# Side-chain preferences of a minibinder against a Sphingomonas thioesterase

The target is an acyl-CoA thioesterase from *Sphingomonas*, or possibly one domain of it. Its binding site spans an exposed β-strand, a neighbouring helix and the N-terminal segment. The binder is a 71-residue miniprotein of helices and strands.

Target sequence: MSLDNLSRRASNRPAVRERRLERIMARNQFWMTERIRVRFTEVDRQSIVQNGAYFTYFSVALNEYFRALPFDRDGENPGAGFHVVSAEIQYRAPLRFDELFDIGARISRVGRSSFTMAYEIFRADGEDAIITGSQVWVNTDQTTRKATPLPDSFRDRVAAAEKQNVEFA

Starting binder sequence: MDEVYDFIEEHKSVFDELIAEFREHSPNFTVSVSIDEDGFIVVEVRSDDGRRVVVRYDYALGKFDIYTEED

Folding the sequences together gives this model.
């Protein structure tokens, strides 16, 4: 079913957004990491984590990141206005069933209305990032659905937490 | 603006199929999902050996359009 929706076209492809490479960070440069165990439902028949399942791991790390770094003292859902406009994942080595791993999350860039999450996955006993990812998030007004500036409180808290590891544009 | 996140969650199995061919040929590959200038979801899979597949989701037909090229 899923591939029945594919059609093959000439090599004149649609425009693809230019990507900015995220700097790979050492494990100890992440102030926020989350330890996860690969579960049976996340793997394929070879007991390797399904490629799409890594986006769920990013969501777990994202939730824990903002749990540790709240930016709106009156809000209970700091991400209600945030929407992903692009996502990227690089696979270097797979995770397997029952393996323990750490995922680090950071904000690598803050623009006027957007910020970039960057993720790195490390085996529990490893120092090399085996999977990396990034997502560009945009703050939007829920009524108009237009991009709206990030609050100064958000920018201030990110600067304090990430220090020199974040770029402000 | 949720479209990218919702797309990824809804179509995880499609990502597995698109990526399977790249995994066989390269230990390193990148998947990017974004919205193009016309507002359609575009997925790019690129391996470190220069192979690239670009897939666009056609909302009108409910199908993926595949574009392949080599660098």
């Amino acid at each position: 079913m899923s591939l029945d929706n594919l059609s093959r076209r000439a090599s004149n492809r649609p425009a693809v957004r230019e990507r900015r490479l995220e700097r790979i960070m050492a494990r100890n440069q992440f102030w926020m990491t989350e330890r996860i165990r690969v579960r049976f439902t996340e793997v394929d028949r070879q007991s390797i984590v399904q490629n799409g399942a890594y986006f769920t791991y990013f969501s777990v790390a994202l939730n824990e990141y903002f749990r540790a770094l709240p930016f709106d003292r009156d809000g209970e859902n700091p991400g209600a206005g945030f929407h992903v406009v692009s996502a990227e994942i690089q696979y270097r080595a797979p995770l397997r069933f029952d393996e323990l791993f750490d995922i680090g999350a950071r904000i690598s860039r803050v623009g006027r209305s957007s910020f970039t999450m960057a993720y790195e996955i490390f085996r529990a006993d490893g120092e090399d990032a085996i999977i990396t990812g990034s997502q560009v998030w945009v703050n939007t007004d829920q009524t108009t659905r237009k991009a709206t500036p990030l609050p100064d409180s958000f920018r201030d808290r990110v600067a304090a937490a990430e220090k020199q590891n974040v770029e402000f544009a | 603006m949720d479209e990218v996140y919702d797309f990824i969650e809804e179509h995880k199995s499609v990502f597995d199929e698109l990526i399977a061919e790249f995994r066989e040929h390269s230990p390193n590959f990148t998947v990017s999902v974004s919205i193009d200038e016309d507002g359609f979801i575009v997925v790019e899979v690129r391996s470190d050996d220069g192979r690239r597949v670009v897939v666009r989701y056609d909302y009108a037909l409910g199908k993926f359009d595949i574009y392949t090229e080599e660098d």

Every structure and outcome described here is computed, and no binding has been tested experimentally. Each variant is compared with the parent sequence, meaning the best design so far.

## The binder's sheet and the target's N-terminal segment

The first variant is Arg52→Met + Phe64→Tyr. Binder Arg52, in strand 3, lies near the like-charged target Arg13, while Phe64, in strand 4, rests on target Leu6. The pair is predicted to be harmless but no help, and is not kept. Met52 now lies against Arg13, and Tyr64 adds target Met1 and a backbone hydrogen bond to Ser7. Binder Lys63, however, ends up near target Arg9, so one repulsion may simply replace another.

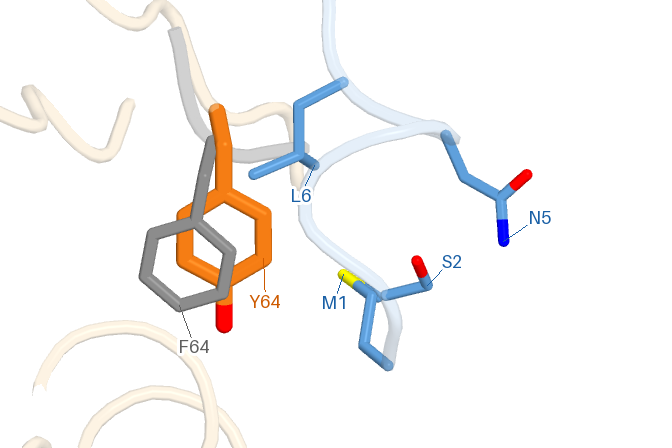
Phe64→Tyr beside target Met1 and Leu6, with the old side chain gray, the new one orange and target residues blue. These views use one predicted model apiece and draw its polar contacts as dashes; a bond that most other predictions lack is treated as absent in the text.

In Ser32→Ile + Arg56→Gly, the strand 1 serine starts out hydrogen-bonded to target Glu88, and the strand 3 arginine leans on target Pro14. The prediction is level with the parent sequence, which stays. Ile32 touches target Arg19 and Glu88, while Gly56 makes no lasting contact. Neither original side chain seems essential, although a gain could be masking a loss.

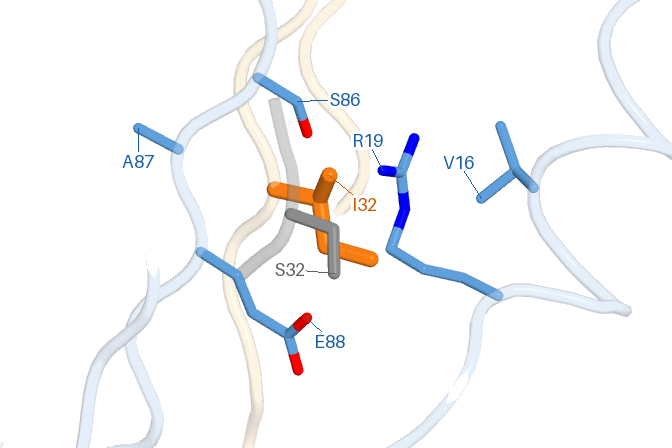
Ser32→Ile with target Arg19, Ala87 and Glu88.

Lys63→Arg alters a strand 4 residue with no persistent hold on the target. Predicted binding is essentially unchanged, and lysine remains. The arginine also finds no steady partner, as might be expected when the same charge is kept at the margin of an interface.

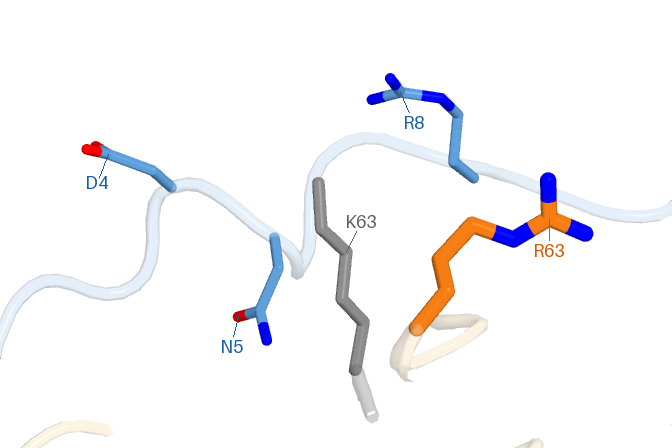
Lys63→Arg near target Asp4, Asn5 and Arg8.

## Strand 1 and the adjoining helix

Binder Val33, which pairs through its backbone with target Ala87, is the subject of Val33→Phe. This variant comes out far ahead in the prediction and becomes the parent sequence. Phe33 keeps the pairing, lays its ring against target Phe55 and Ala87, and gains a backbone hydrogen bond to target Arg19. A larger hydrophobic side chain probably fills space between the target's strand and helix that valine leaves open.

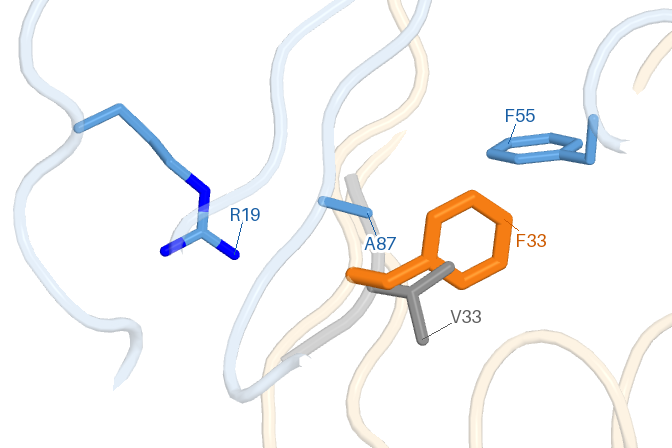
Val33→Phe among target Arg19, Phe55 and Ala87.

Ile19→Val + Asn28→Ser changes a helix 2 residue that touches target Asn51 and Tyr91, and a loop residue that touches target Arg92. The result is a better predicted binder, and both swaps are carried forward. Val19 retains only Asn51, Ser28 still meets Arg92, and binder Phe15 now reaches target Gly52. Smaller side chains may let the helix settle differently, but the contacts give no clear explanation and neither swap can be credited alone.

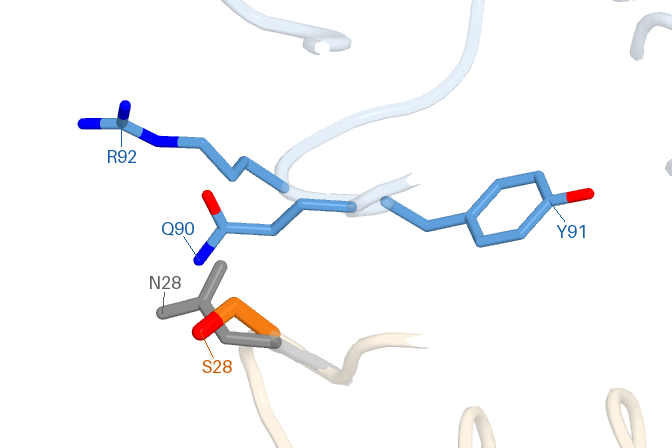
Asn28→Ser next to target Gln90, Tyr91 and Arg92.

Lys12→Arg + Asp16→Ser replaces two helix 2 residues that hydrogen-bond to target Gln50 and Asn51, respectively. The combination is predicted to be very harmful and is dropped. Arg12 bonds to target Thr56 instead, Ser16 only grazes Asn51 and Gly52, and binder strand 4 loses its backbone bonds to target Ser7. The original pair probably positions the helix against the target's amide side chains, with the arginine too long or the serine too short to do the same.

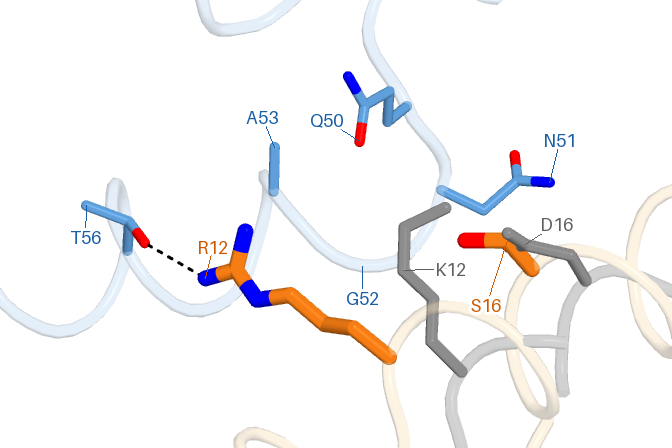
Lys12→Arg + Asp16→Ser facing target Gln50, Asn51, Gly52 and Thr56.

## Strands along the target's N-terminal loop

The next variant is Ser32→Ala + Tyr67→His. Ser32 bonds to target Glu88, and Tyr67, in strand 4, spreads across target Arg9, Asn12, Arg13 and Pro14. It comes out behind in the prediction, so the parent sequence stands. Ala32 touches target Arg19 and Glu88 without the hydrogen bond, and His67 has no stable contact. Since an earlier variant gave up Ser32 at no net cost, the loss of the broad tyrosine ring is the likelier cause, though this is not isolated.

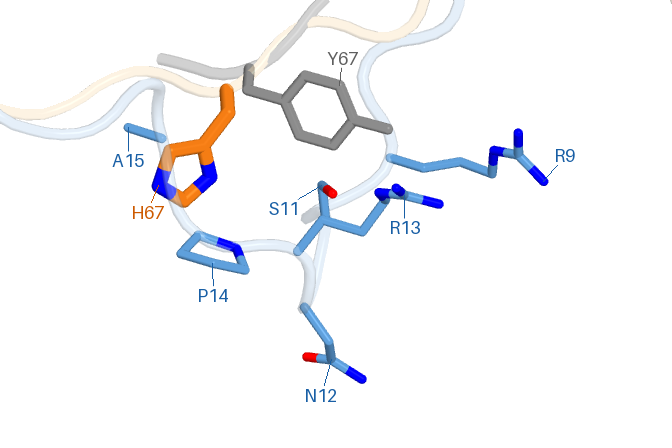
Tyr67→His along target Arg9, Asn12, Arg13 and Pro14.

Val54→Ile enlarges a strand 3 residue that sits on target Pro14 and Val16. The swap makes little difference to the prediction and is not adopted. Ile54 touches the same residues, suggesting that either branched side chain covers this small nonpolar patch adequately.

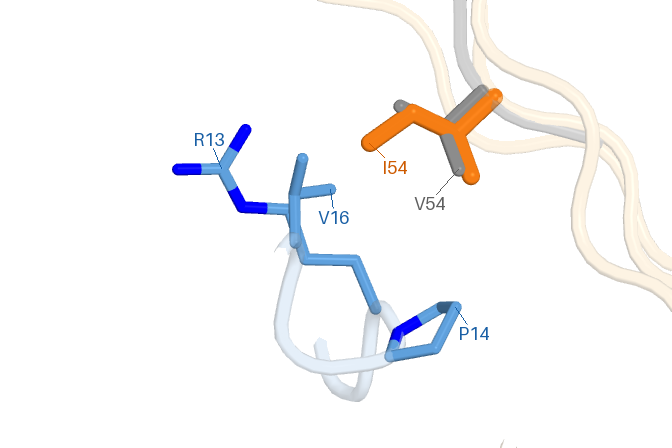
Val54→Ile against target Arg13, Pro14 and Val16.

## The binder's helices and the surface around target Asn51 and Phe55

Both swaps in Phe15→Tyr + Ala20→Asn lie in helix 2, where Phe15 rests on target Asn51 and Gly52 and Ala20 makes no regular contact. They are predicted to be helpful, and this variant becomes the parent sequence. Tyr15 stays on Asn51 and hydrogen-bonds to target Tyr91, while Asn20 bonds to Asn51. Binder Val19 also reaches Tyr91, and Ser28 shifts from target Arg92 to a bond with Gln90. The added polar groups plausibly suit this partly polar surface, although their separate shares are unknown.

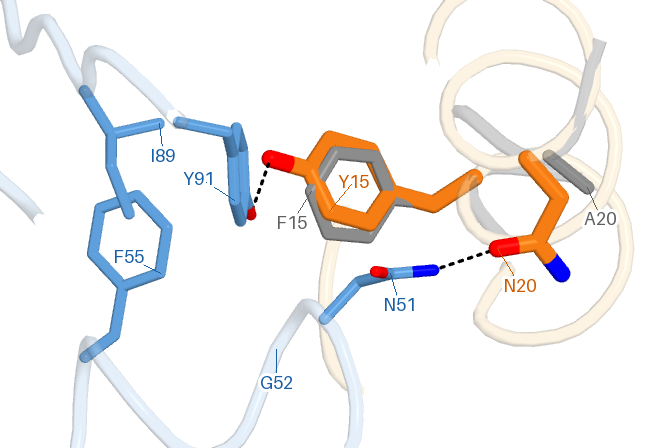
Phe15→Tyr + Ala20→Asn around target Asn51, Gly52 and Tyr91.

Ile8→Leu + Phe33→Leu varies two binder residues that touch target Phe55, one from helix 1 and one from strand 1, where Phe33 also contacts Ala87. The prediction neither rises nor falls appreciably, and the swaps are set aside. Leu8 still meets Phe55, whereas Leu33 keeps only the backbone pairing with Ala87. The ring contact therefore seems dispensable here, and the earlier gain over valine may owe more to hydrophobic bulk than to aromaticity.

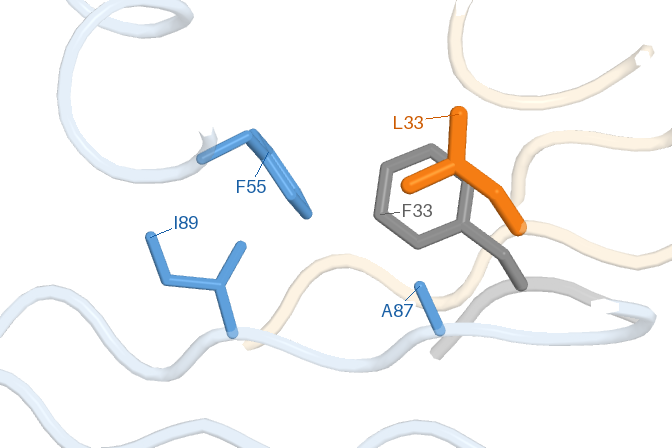
Phe33→Leu near target Phe55, Ala87 and Ile89.

Ile8→Leu + Asn20→Gln repeats the swap beside target Phe55 and lengthens the side chain that bonds to target Asn51. This variant is predicted to be harmless, without displacing the parent sequence. Leu8 again holds Phe55, but Gln20 has no consistent partner and binder Val19 loses target Tyr91. The Asn20 bond appears to be optional, which points indirectly to Tyr15 as the more useful of the two swaps adopted together.

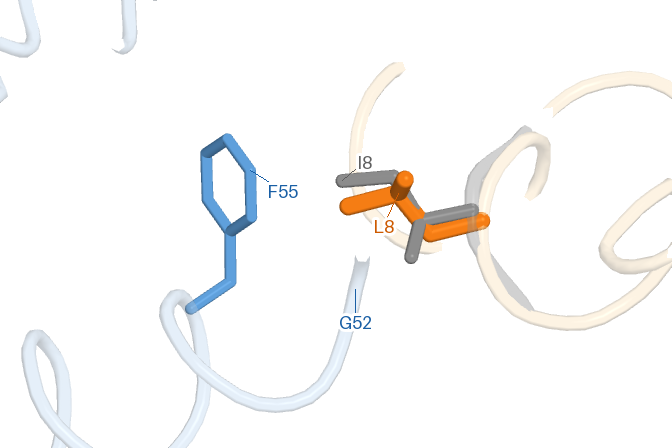
Ile8→Leu beside target Gly52 and Phe55.

Tyr15→Lys, on its own, exchanges the binder ring that lies on target Asn51 and bonds to Tyr91. It is a far poorer predicted binder and is discarded. The complex cannot be modelled with confidence, so no new contacts can be described. A flexible, charged chain is presumably a poor substitute for a flat ring in this sheltered position.

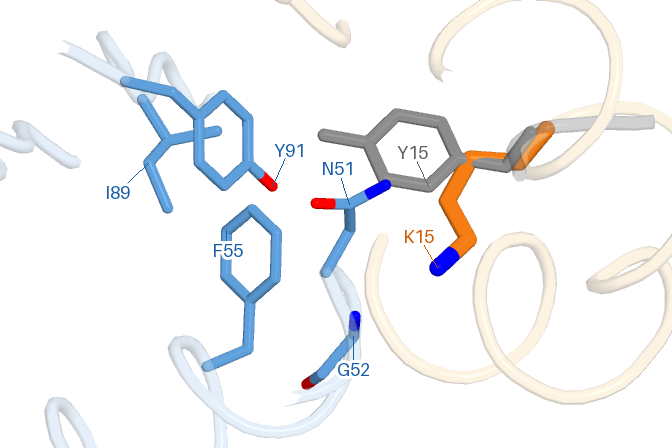
Tyr15→Lys with target Asn51, Phe55 and Tyr91.

Met1→Arg + Tyr15→Asn changes that same tyrosine along with the binder's first residue, which rests on target His83. The variant falls far behind in the prediction and is not retained. Arg1 scarcely brushes His83, Asn15 makes no sustained contact, and binder Tyr5 loses its bond to target Gln135. Arg1 may contribute, but the lysine result also suggests that position 15 needs a ring, and that hydrogen-bonding ability alone is insufficient.

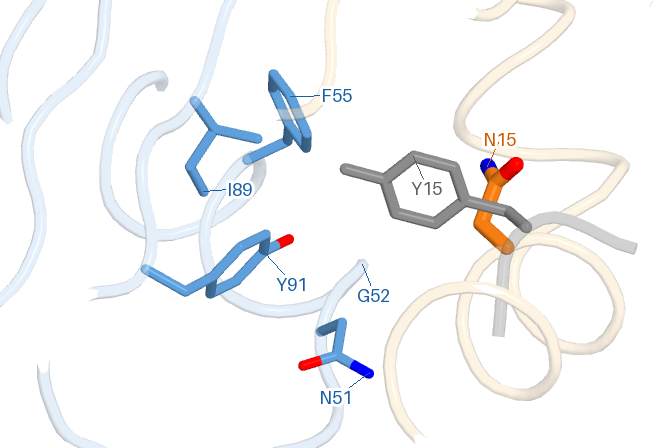
Tyr15→Asn with target Asn51, Gly52 and Tyr91.

Lys12→Pro replaces the helix 2 lysine that bonds to target Gln50. The swap is predicted to be severely harmful, and lysine stays. Pro12 has no steady contact with the target. Proline cannot supply the side-chain bond and may also distort the helix, as it lacks a backbone amide hydrogen. The arginine variant lost the Gln50 bond too, consistent with that bond mattering.

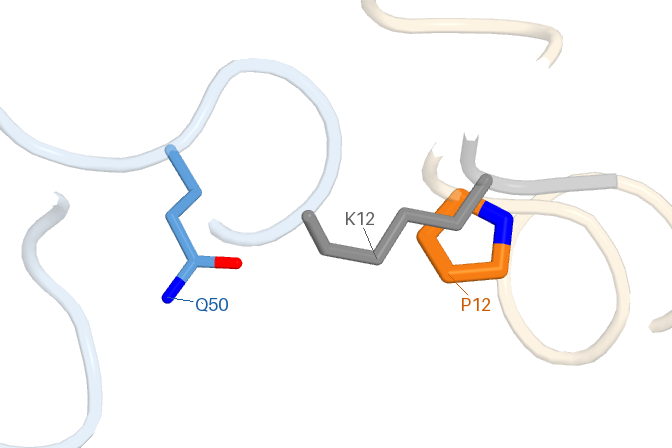
Lys12→Pro opposite target Gln50.

## The flanks of the interface

In Tyr5→Phe + Glu70→Asp, the helix 1 tyrosine touches target Val84 and bonds to Gln135, while the glutamate near the binder's C-terminus has no settled partner. The variant ties with the parent sequence in the prediction and is not taken up. Phe5 lies against target Phe55, Asp70 only skims target Arg9, and binder Met1 and Asp2 lose their holds on target His83 and Val84. New aromatic packing may offset the lost contacts.

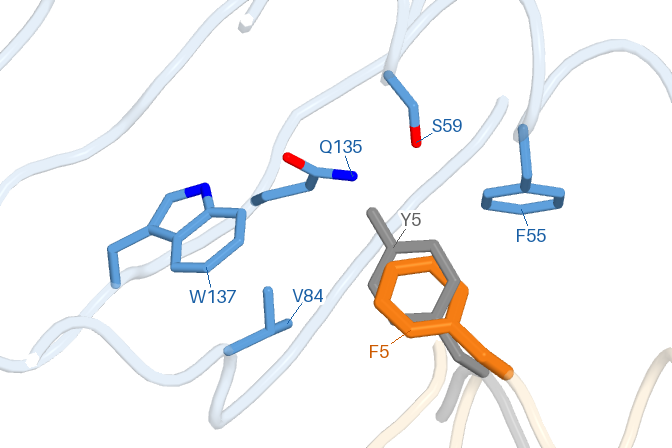
Tyr5→Phe among target Phe55, Val84 and Gln135.

Val14→Leu + Phe29→Val involves a helix 2 residue with no stable target contact and a strand 1 residue that meets target Tyr91 through both ring and backbone. Predicted binding is about the same, so the parent sequence is unchanged. Leu14 reaches target Leu6, Val29 keeps only the backbone bond, and binder Asp16 lies near the like-charged target Asp44. Either the Phe29 ring matters little, or the new leucine contact compensates for it.

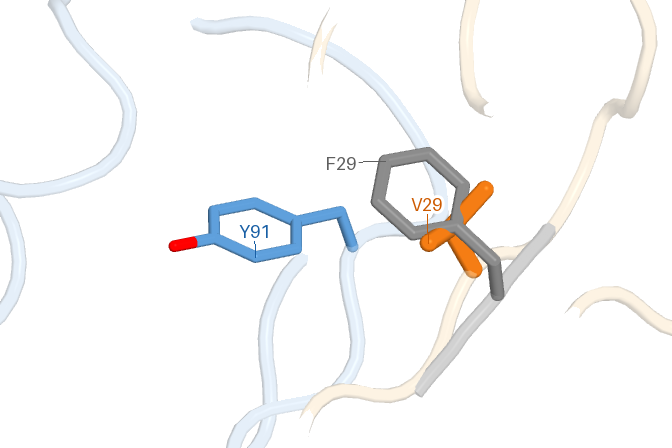
Phe29→Val beside target Tyr91.

## What the target asks of a binder

The best design carries Phe15→Tyr + Ile19→Val + Ala20→Asn + Asn28→Ser + Val33→Phe. It is a far better predicted binder than the starting design, and its interface is modelled with confidence.

Final binder sequence: MDEVYDFIEEHKSVYDELVNEFREHSPSFTVSFSIDEDGFIVVEVRSDDGRRVVVRYDYALGKFDIYTEED

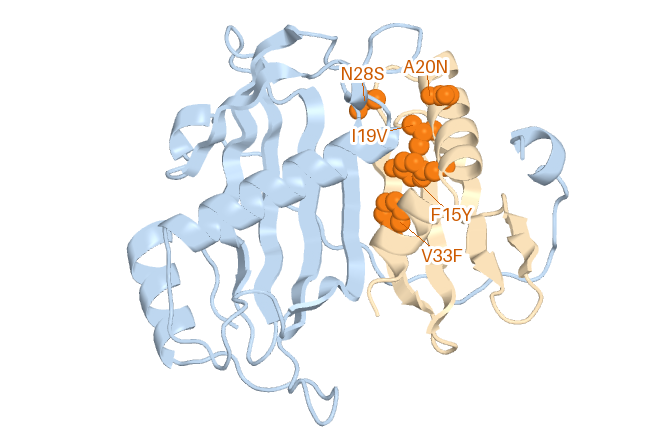
The final complex, with the target pale blue, the binder pale orange and side chains that differ from the start as orange spheres.

The predictions favor a binder strand whose positions 29, 31 and 33 pair through the backbone with target Tyr91, Ile89 and Ala87. Position 33 does best with a hydrophobic side chain larger than valine: phenylalanine gives the clearest single gain, and leucine appears able to stand in.

On helix 2, they favor an aromatic ring at position 15, with tyrosine able to cover target Asn51 and bond to Tyr91. Lys12 and Asp16 are best kept as partners for target Gln50 and Asn51. Tyr67 probably earns its place along the target's N-terminal loop, and aliphatic side chains at positions 8 and 54 suit target Phe55 and Val16. Binder positions 5, 20, 52, 56, 63 and 64 look more permissive.

The predictions argue against lysine at position 15 and proline at position 12. With less certainty, because they were tried only alongside other swaps, they also disfavor asparagine at 15, histidine at 67, and the combination of arginine at 12 with serine at 16.